# Building a Two-Helix Grip on a J Domain-Containing Protein

The target is a J domain-containing protein from Myxococcales bacterium; the sequence may be one domain of it.

Target sequence: MSADWRTAVLRVAQRLDQLNYFQLLNLKQDASGTEIRGGFRRLAQHYHPDRLGGMDDPELHQAVSAIYRRITEAYSTLRNPITKAAYIEGLEGGELRLDTGKVRSRSLARKKAEEPGKTEAGKRHYQAALAALEKGDLRAAKSEIRSALLFERDEPGFQALLKRIESG

Starting binder: DESLFELVARLFSETLSEMLNAKNKKAAKAHASDYRKLRKNVEEKLKSSKSLSKSEKKAIRKLMRKFDKAFNKIEKSL

This is the structural model for those sequences.
Amino acid sequence: MSADWRTAVLRVAQRLDQLNYFQLLNLKQDASGTEIRGGFRRLAQHYHPDRLGGMDDPELHQAVSAIYRRITEAYSTLRNPITKAAYIEGLEGGELRLDTGKVRSRSLARKKAEEPGKTEAGKRHYQAALAALEKGDLRAAKSEIRSALLFERDEPGFQALLKRIESG
Amino acid sequence: DESLFELVARLFSETLSEMLNAKNKKAAKAHASDYRKLRKNVEEKLKSSKSLSKSEKKAIRKLMRKFDKAFNKIEKSL
Repeated sequence: MSADWRTAVLRVAQRLDQLNYFQLLNLKQDASGTEIRGGFRRLAQHYHPDRLGGMDDPELHQAVSAIYRRITEAYSTLRNPITKAAYIEGLEGGELRLDTGKVRSRSLARKKAEEPGKTEAGKRHYQAALAALEKGDLRAAKSEIRSALLFERDEPGFQALLKRIESG
Repeated sequence: DESLFELVARLFSETLSEMLNAKNKKAAKAHASDYRKLRKNVEEKLKSSKSLSKSEKKAIRKLMRKFDKAFNKIEKSL
């Protein structure tokens, strides 16, 4: 283990709170899932605890552990499309780490805003339309949202979904 | 601004047009199934609505009978 490697590791550990997840993994923000996985695997090997070689150096062990946990956190966040999108949103506001409490609050608020409708029938048909879209079945999605409109013809969320389906 | 009568007329006209313009018989049958589902849901809306007058419900049912006649002609030609 070279003294240059030890010094570099300690420097990185001191700067963990100054780097975003893409910077930690040496990736551009538009990195693909394959690139994210490759970047993580390279760094996991570079900071692998076996590099310590049986050294009795508690400061270095703590630094390696901190780096390894942080690159694992970055990978876990970036490999999942939902948490990646939430992370990028927070990053644009200056947040370098994903706040899981904010992710839960944003998911609940988004879910509330994406649940248009006041009637049980309207809501049921809207949810069926979303399920059909998830399967890629645009015909079925259009059919379901038309039924939702029968129950709540003025509901903006239903009208918006129909327009999106018709355009795409 | 669009009344329920106008919405029904628009949605059913669009569904019949999609059925007529379907690329193949399988697609036409899928649109026919969509028509039947929409038709059933119109009746559910009419039965459950407290705000629609008897006159409005009667007009919509009359409109639906005209659509049903057109639908049956198209379906027989499949």

Nothing here was measured in a laboratory: every structure and every binding outcome is a computational prediction.

## Helix 1, opposite K142 and R146

We need a binder at least as good as the starting design. Does a candidate with L to R at position 4 and E to L at position 18 clear that bar? No, it is predicted to fall far short. In the starting design, E18 on the binder's helix 1 forms salt bridges with the target's K142 and R146, while L4, near the start of the same helix, only grazes the target's L150 and R153. The candidate has no reliable modelled placement, so its new contacts can't be read. One likely reason is charge: leucine can't pair with K142 and R146, and R4 brings a positive charge near R153. The two mutations came together, so the blame can't be divided. The starting design stays the best so far.

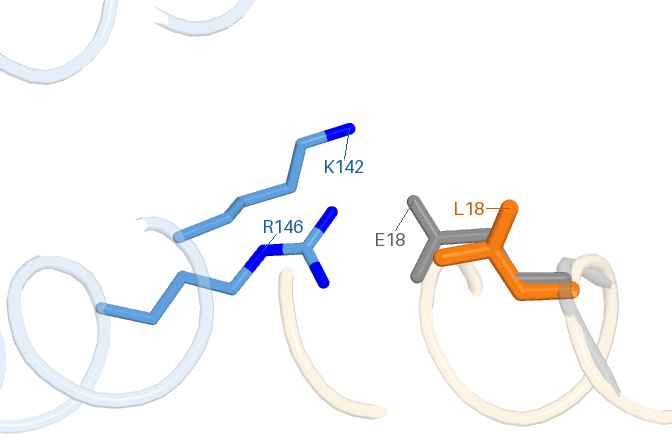
E to L at position 18, laid onto the earlier design's pose, with the old side chain in gray, the new one in orange and the target's K142 and R146 in blue. The close-ups each come from a single predicted structure, whose polar contacts are dashed; the text follows the consensus of the predictions, so the two can differ.

## Both helices, around L150 and R146

Do L to I at position 7 and L to V at position 38, made together, help or hurt binding to the target? They hurt, and the predicted loss is large. L7 on helix 1 packs against the target's L149, L150 and R153; L38 on helix 2 packs against R146 and L150. Both replacements stay nonpolar, but the model finds no dependable pose for them. The changed side-chain shapes may fit this surface less well, though the contacts can't confirm it. The starting design still leads.

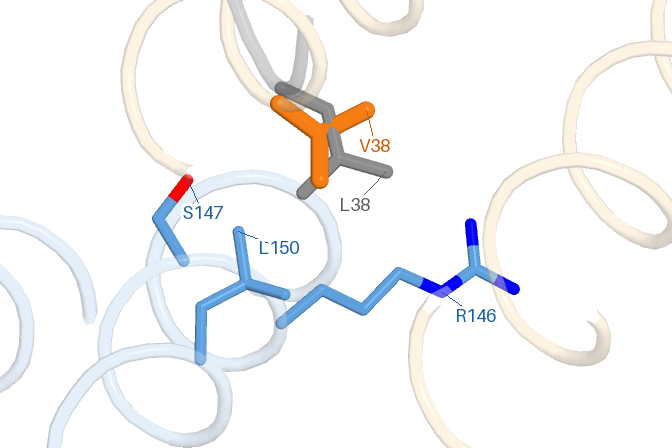
L to V at position 38, laid onto the earlier design's pose, with the target's R146, S147 and L150.

Now pair the same L to I at position 7 with L to M at position 38. Would you keep this candidate or drop it? Drop it; predicted binding suffers badly. Methionine is a long, flexible, nonpolar side chain, closer to leucine in size than valine is, yet again no trustworthy pose emerges. I7 is common to both failed pairs, which makes it a suspect, but neither pair tests it alone. The starting design remains in front.

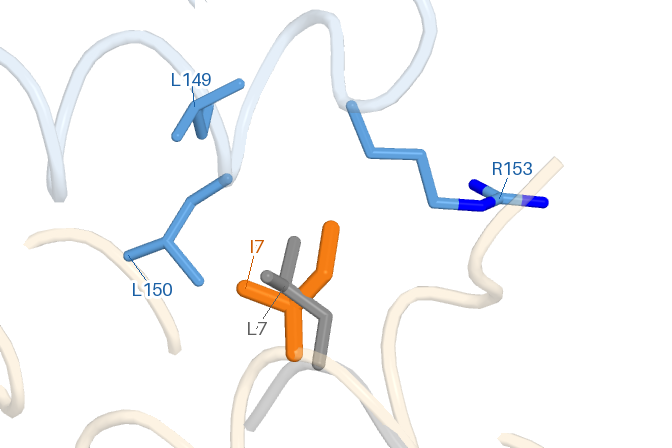
L to I at position 7, laid onto the earlier design's pose, with the target's L149, L150 and R153.

Next, a single mutation: V to P at position 42, in helix 2. Is this candidate at least a match for the best design so far? No, it is predicted to fall short. V42 packs against the target's L150, and the proline version gives no pose worth reading. Proline commonly disrupts helices, so the likely problem is damage to the helix that presents this side chain, rather than a lack of nonpolar surface. The starting design is kept.

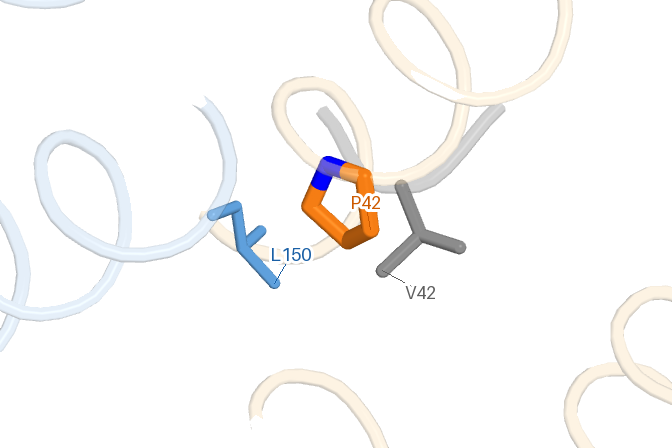
V to P at position 42, laid onto the earlier design's pose, with the target's L150.

Back on helix 1, do L to V at position 4 and E to T at position 18 help or hurt the binder? They hurt, with another large predicted loss. Threonine is polar but uncharged, so it can't replace the salt bridges E18 makes with the target's K142 and R146. That probably matters, although V4 changed too and the model offers no reliable pose. Both candidates that removed the negative charge at position 18 have now done very badly, each with a different partner mutation at position 4. The starting design holds its place.

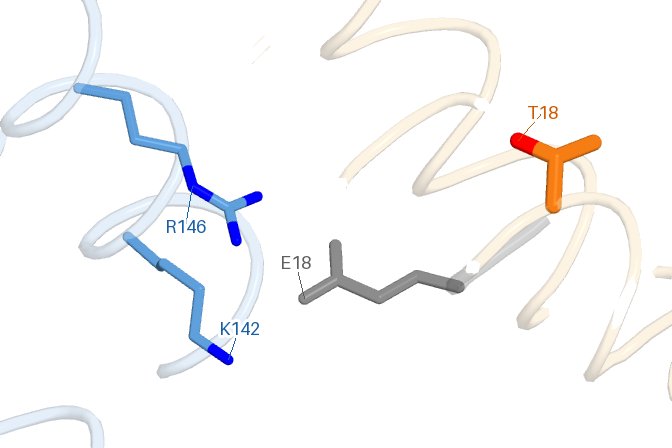
E to T at position 18, laid onto the earlier design's pose, with the target's K142 and R146.

## Helix 2, from R139 to F151

Take A to L at position 30, on helix 2. Would you keep this candidate or drop it? Keep it; binding is predicted to improve. A30 already packs against the target's R139, and L30 does the same with a larger side chain. The extra nonpolar surface probably covers more of the arginine's carbon chain. Elsewhere, the binder's unchanged L4 now packs against the target's R153. As the only mutation, A30L earns the credit, and it is carried forward in the new best design.

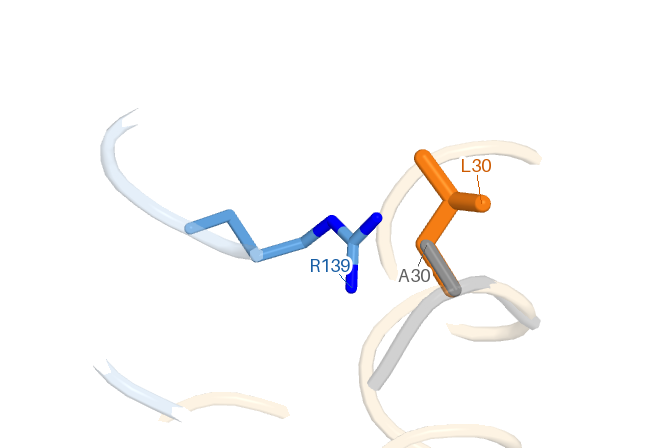
A to L at position 30, with the target's R139.

With L30 in place, consider E to D at position 14 and K to Y at position 45. Does this candidate at least equal the best design so far? No, it is predicted to be worse. On helix 1, E14 forms a salt bridge with the target's R146, despite sitting near the like-charged E166. The shorter D14 loses the salt bridge and keeps the awkward neighbor. On helix 2, K45's side chain hydrogen-bonds to the backbone of the target's F151; Y45 still packs there but loses that bond. Either loss could contribute, and the pair doesn't separate them. The L30 design stays the best so far.

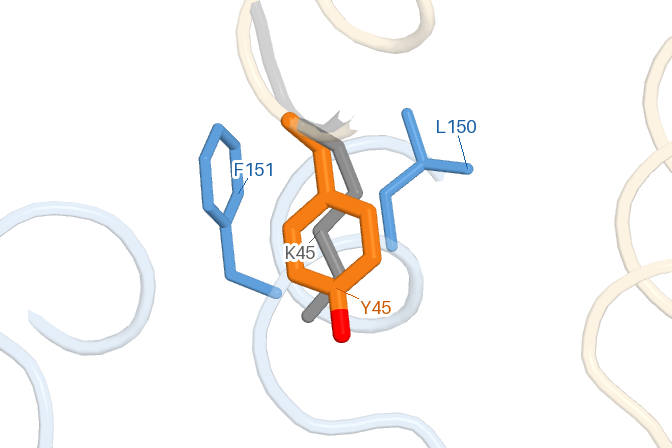
K to Y at position 45, with the old binder laid onto the new pose and the target's L150 and F151.

## The binder's loops

Do D to S at position 1 and S to E at position 51 help or hurt binding? They help, according to the prediction. D1 sits in the loop before helix 1 without a steady target contact; S1 just reaches the target's D154. Removing a negative charge near that aspartate may ease repulsion. Position 51, in a later loop, has no steady contact before or after, so the contacts give little account of the gain, and it can't be assigned to either mutation. Both are carried forward.

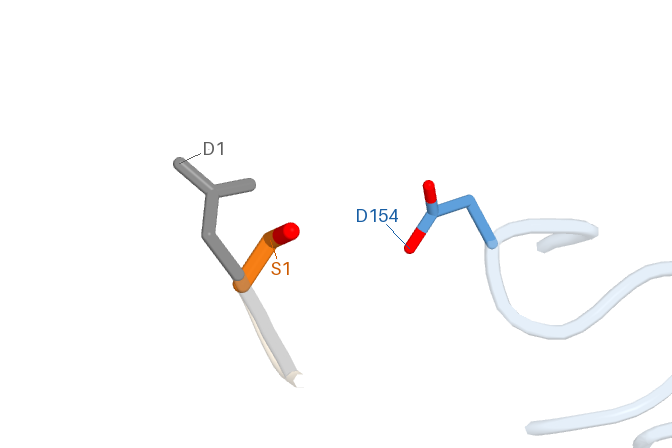
D to S at position 1, with the target's D154.

## The helix pair, between R139 and L150

Would you keep a candidate with L to K at position 11, or drop it? Drop it; a large loss of binding is predicted. L11 on helix 1 packs against the target's R146 and L150. Lysine would set a positive charge close to R146 and give up a greasy partner for L150, which plausibly explains the result, though the model has no firm pose to show. This mutation stands alone, so the loss is its own. The best design so far is unchanged.

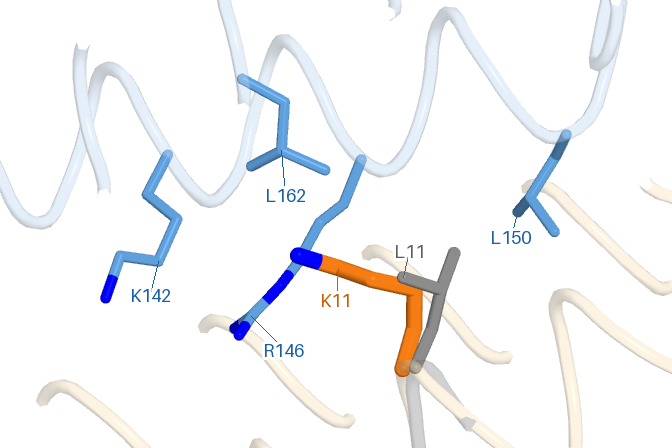
L to K at position 11, laid onto the earlier design's pose, with the target's K142, R146, L150 and L162.

On helix 2, try L to W at position 38 with K to A at position 45. Does this candidate clear the bar set by the best design so far? No, it is predicted to fall far below it. This is surprising, because W38 gains contacts: it packs against the target's S143, R146, S147 and L150 and hydrogen-bonds to S147 and the backbone of S143. A45 still packs against F151 but loses lysine's hydrogen bond. On helix 1, L7 no longer packs against R153, and T15 loses its hydrogen bond to R146. Fitting the bulky tryptophan may cost more than it brings, but the contacts don't settle it. The previous best stands.

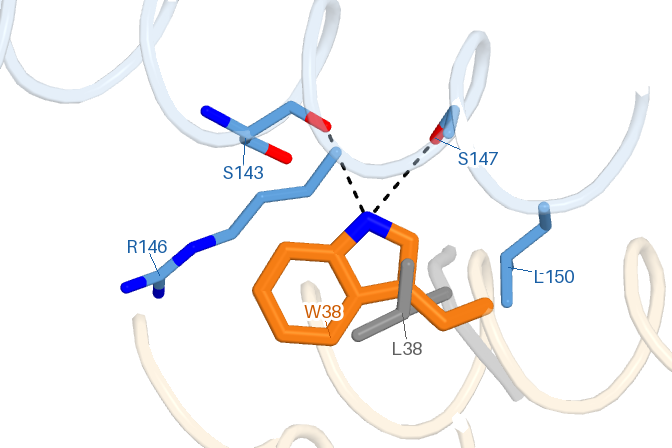
L to W at position 38, with the target's S143, R146, S147 and L150.

Do A to E at position 27 and V to I at position 42 help or hurt? They hurt, in the model's estimate. Position 27 on helix 2 makes no steady target contact with either residue, and I42 packs against the target's L150 just as V42 did. Elsewhere, T15 loses its hydrogen bond to R146, and L38 stops packing against that arginine. Those losses fit a weaker candidate, but nothing shows which mutation caused them. Neither is kept.

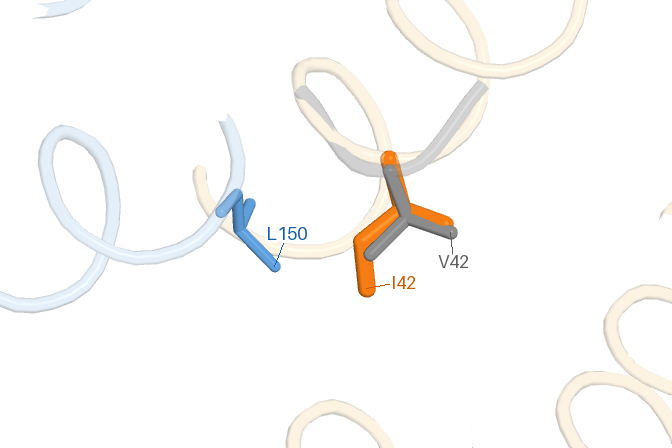
V to I at position 42, with the target's L150.

Now H to Y at position 31 and V to T at position 42, both on helix 2. Keep this candidate or drop it? Keep it; predicted binding improves. Y31 packs against the target's R139, as H31 did, and its larger aromatic ring may suit the arginine's flat, charged end. T42 only brushes L150, where V42 packed, and L38 again loses its packing against R146. The gain therefore comes despite thinner contacts, and the pair doesn't reveal whether one mutation did the work. Both join the new best design.

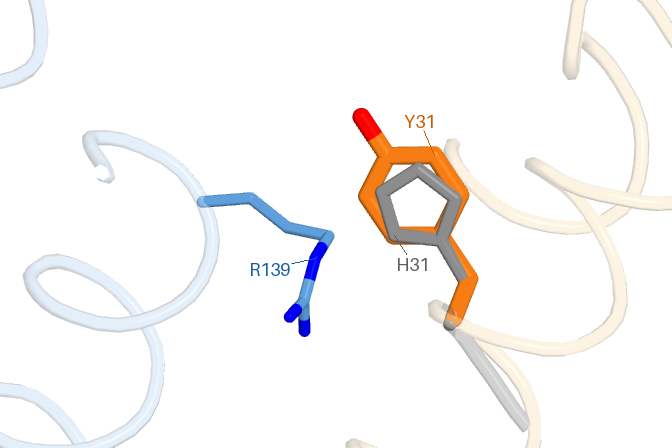
H to Y at position 31, with the target's R139.

## Helix 3, and back to F151

Does A to E at position 70, on helix 3, give a candidate at least as good as the best design so far? Yes, it is predicted to match it. Neither A70 nor E70 has a steady contact with the target, so a neutral result is unsurprising. Without a gain, the mutation isn't carried forward.

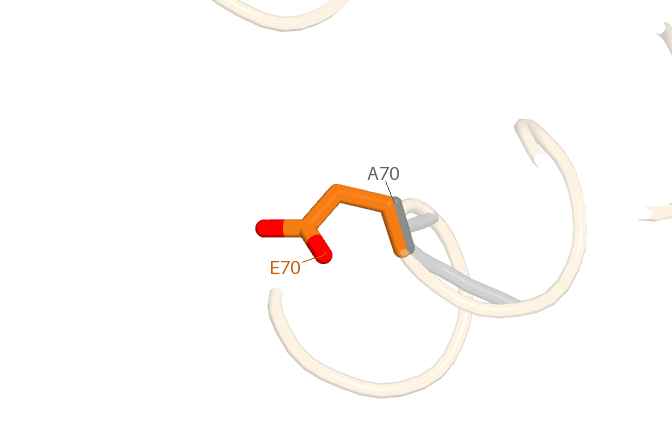
A to E at position 70, where no target residue is close enough to be drawn.

Do S to A at position 55 and K to S at position 62, also on helix 3, help or hurt? Neither, by the prediction. Both positions lack steady target contacts before and after. The unchanged K45 on helix 2 loses its hydrogen bond to the backbone of the target's F151, yet the overall result barely moves. The best design so far stays as it was.

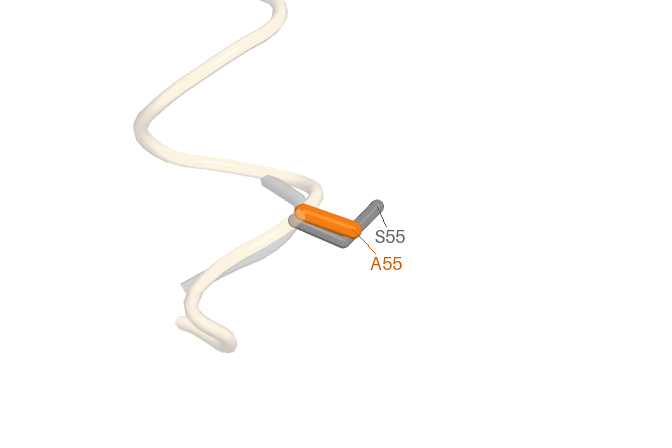
S to A at position 55, where no target residue is close enough to be drawn.

Finally, K to A at position 45 comes with A to T at position 70. Keep this candidate or drop it? Either way; predicted binding doesn't shift. A45 still packs against the target's L150 and F151 but can't make lysine's side-chain hydrogen bond to F151's backbone. That bond may therefore add little here, though L4's new packing against R153 could be compensating. T70 touches nothing on the target. The mutations aren't carried forward.

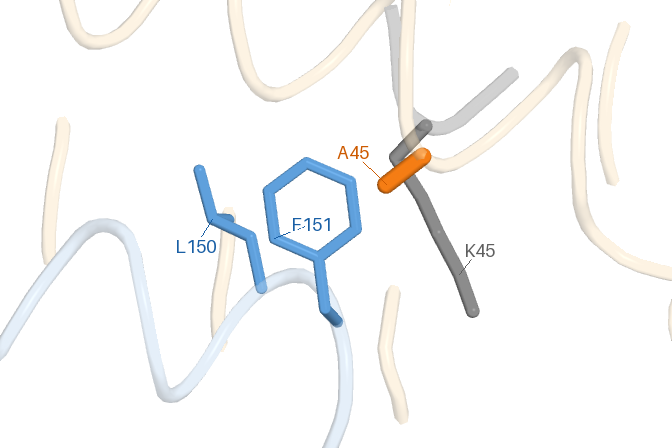
K to A at position 45, with the target's L150 and F151.

The overall best is the candidate that added Y31 and T42 to L30, S1 and E51. It is predicted to bind far better than the starting design.

Final binder: SESLFELVARLFSETLSEMLNAKNKKAAKLYASDYRKLRKNTEEKLKSSKELSKSEKKAIRKLMRKFDKAFNKIEKSL

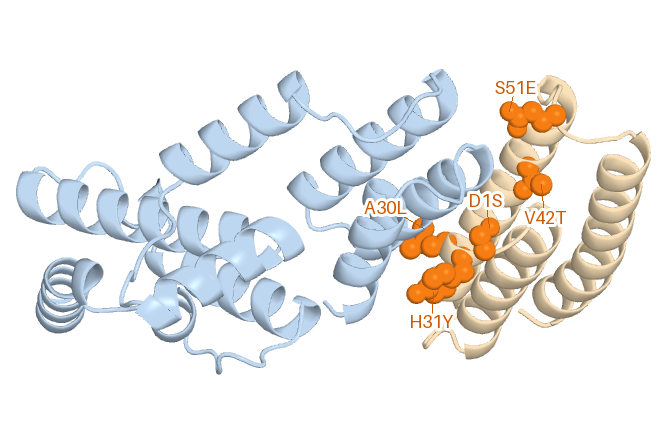
The whole final complex, with the target in pale blue, the binder in pale orange and the side chains that differ from the start as orange spheres.

## What this target wants from a binder

The predictions favor a helix pair that combines nonpolar packing with well-placed negative charge. On helix 1, keep leucine at position 11: lysine there, tested alone, is heavily penalized. Leucine at 7 and 38 also looks valuable, but every replacement there came with another mutation. Keep glutamate at 18 to face the target's K142 and R146, and preferably at 14 to face R146, with the same caution about paired tests.

On helix 2, R139 favors larger side chains: leucine at 30 is the clearest gain, and tyrosine at 31 belongs to a winning pair. D34 and E44 make salt bridges with the target's R139 and R124; they were never varied, so keeping them rests on contacts alone. Position 42 tolerates threonine in the best design, but avoid proline there. Position 45 seems to accept alanine, at least alongside T70.

Avoid adding positive charge beside the target's arginines, and don't assume that more contacts mean better binding: W38 came with more of them in a much weaker candidate. The helix 3 positions tested look free to vary, with little to gain at the interface.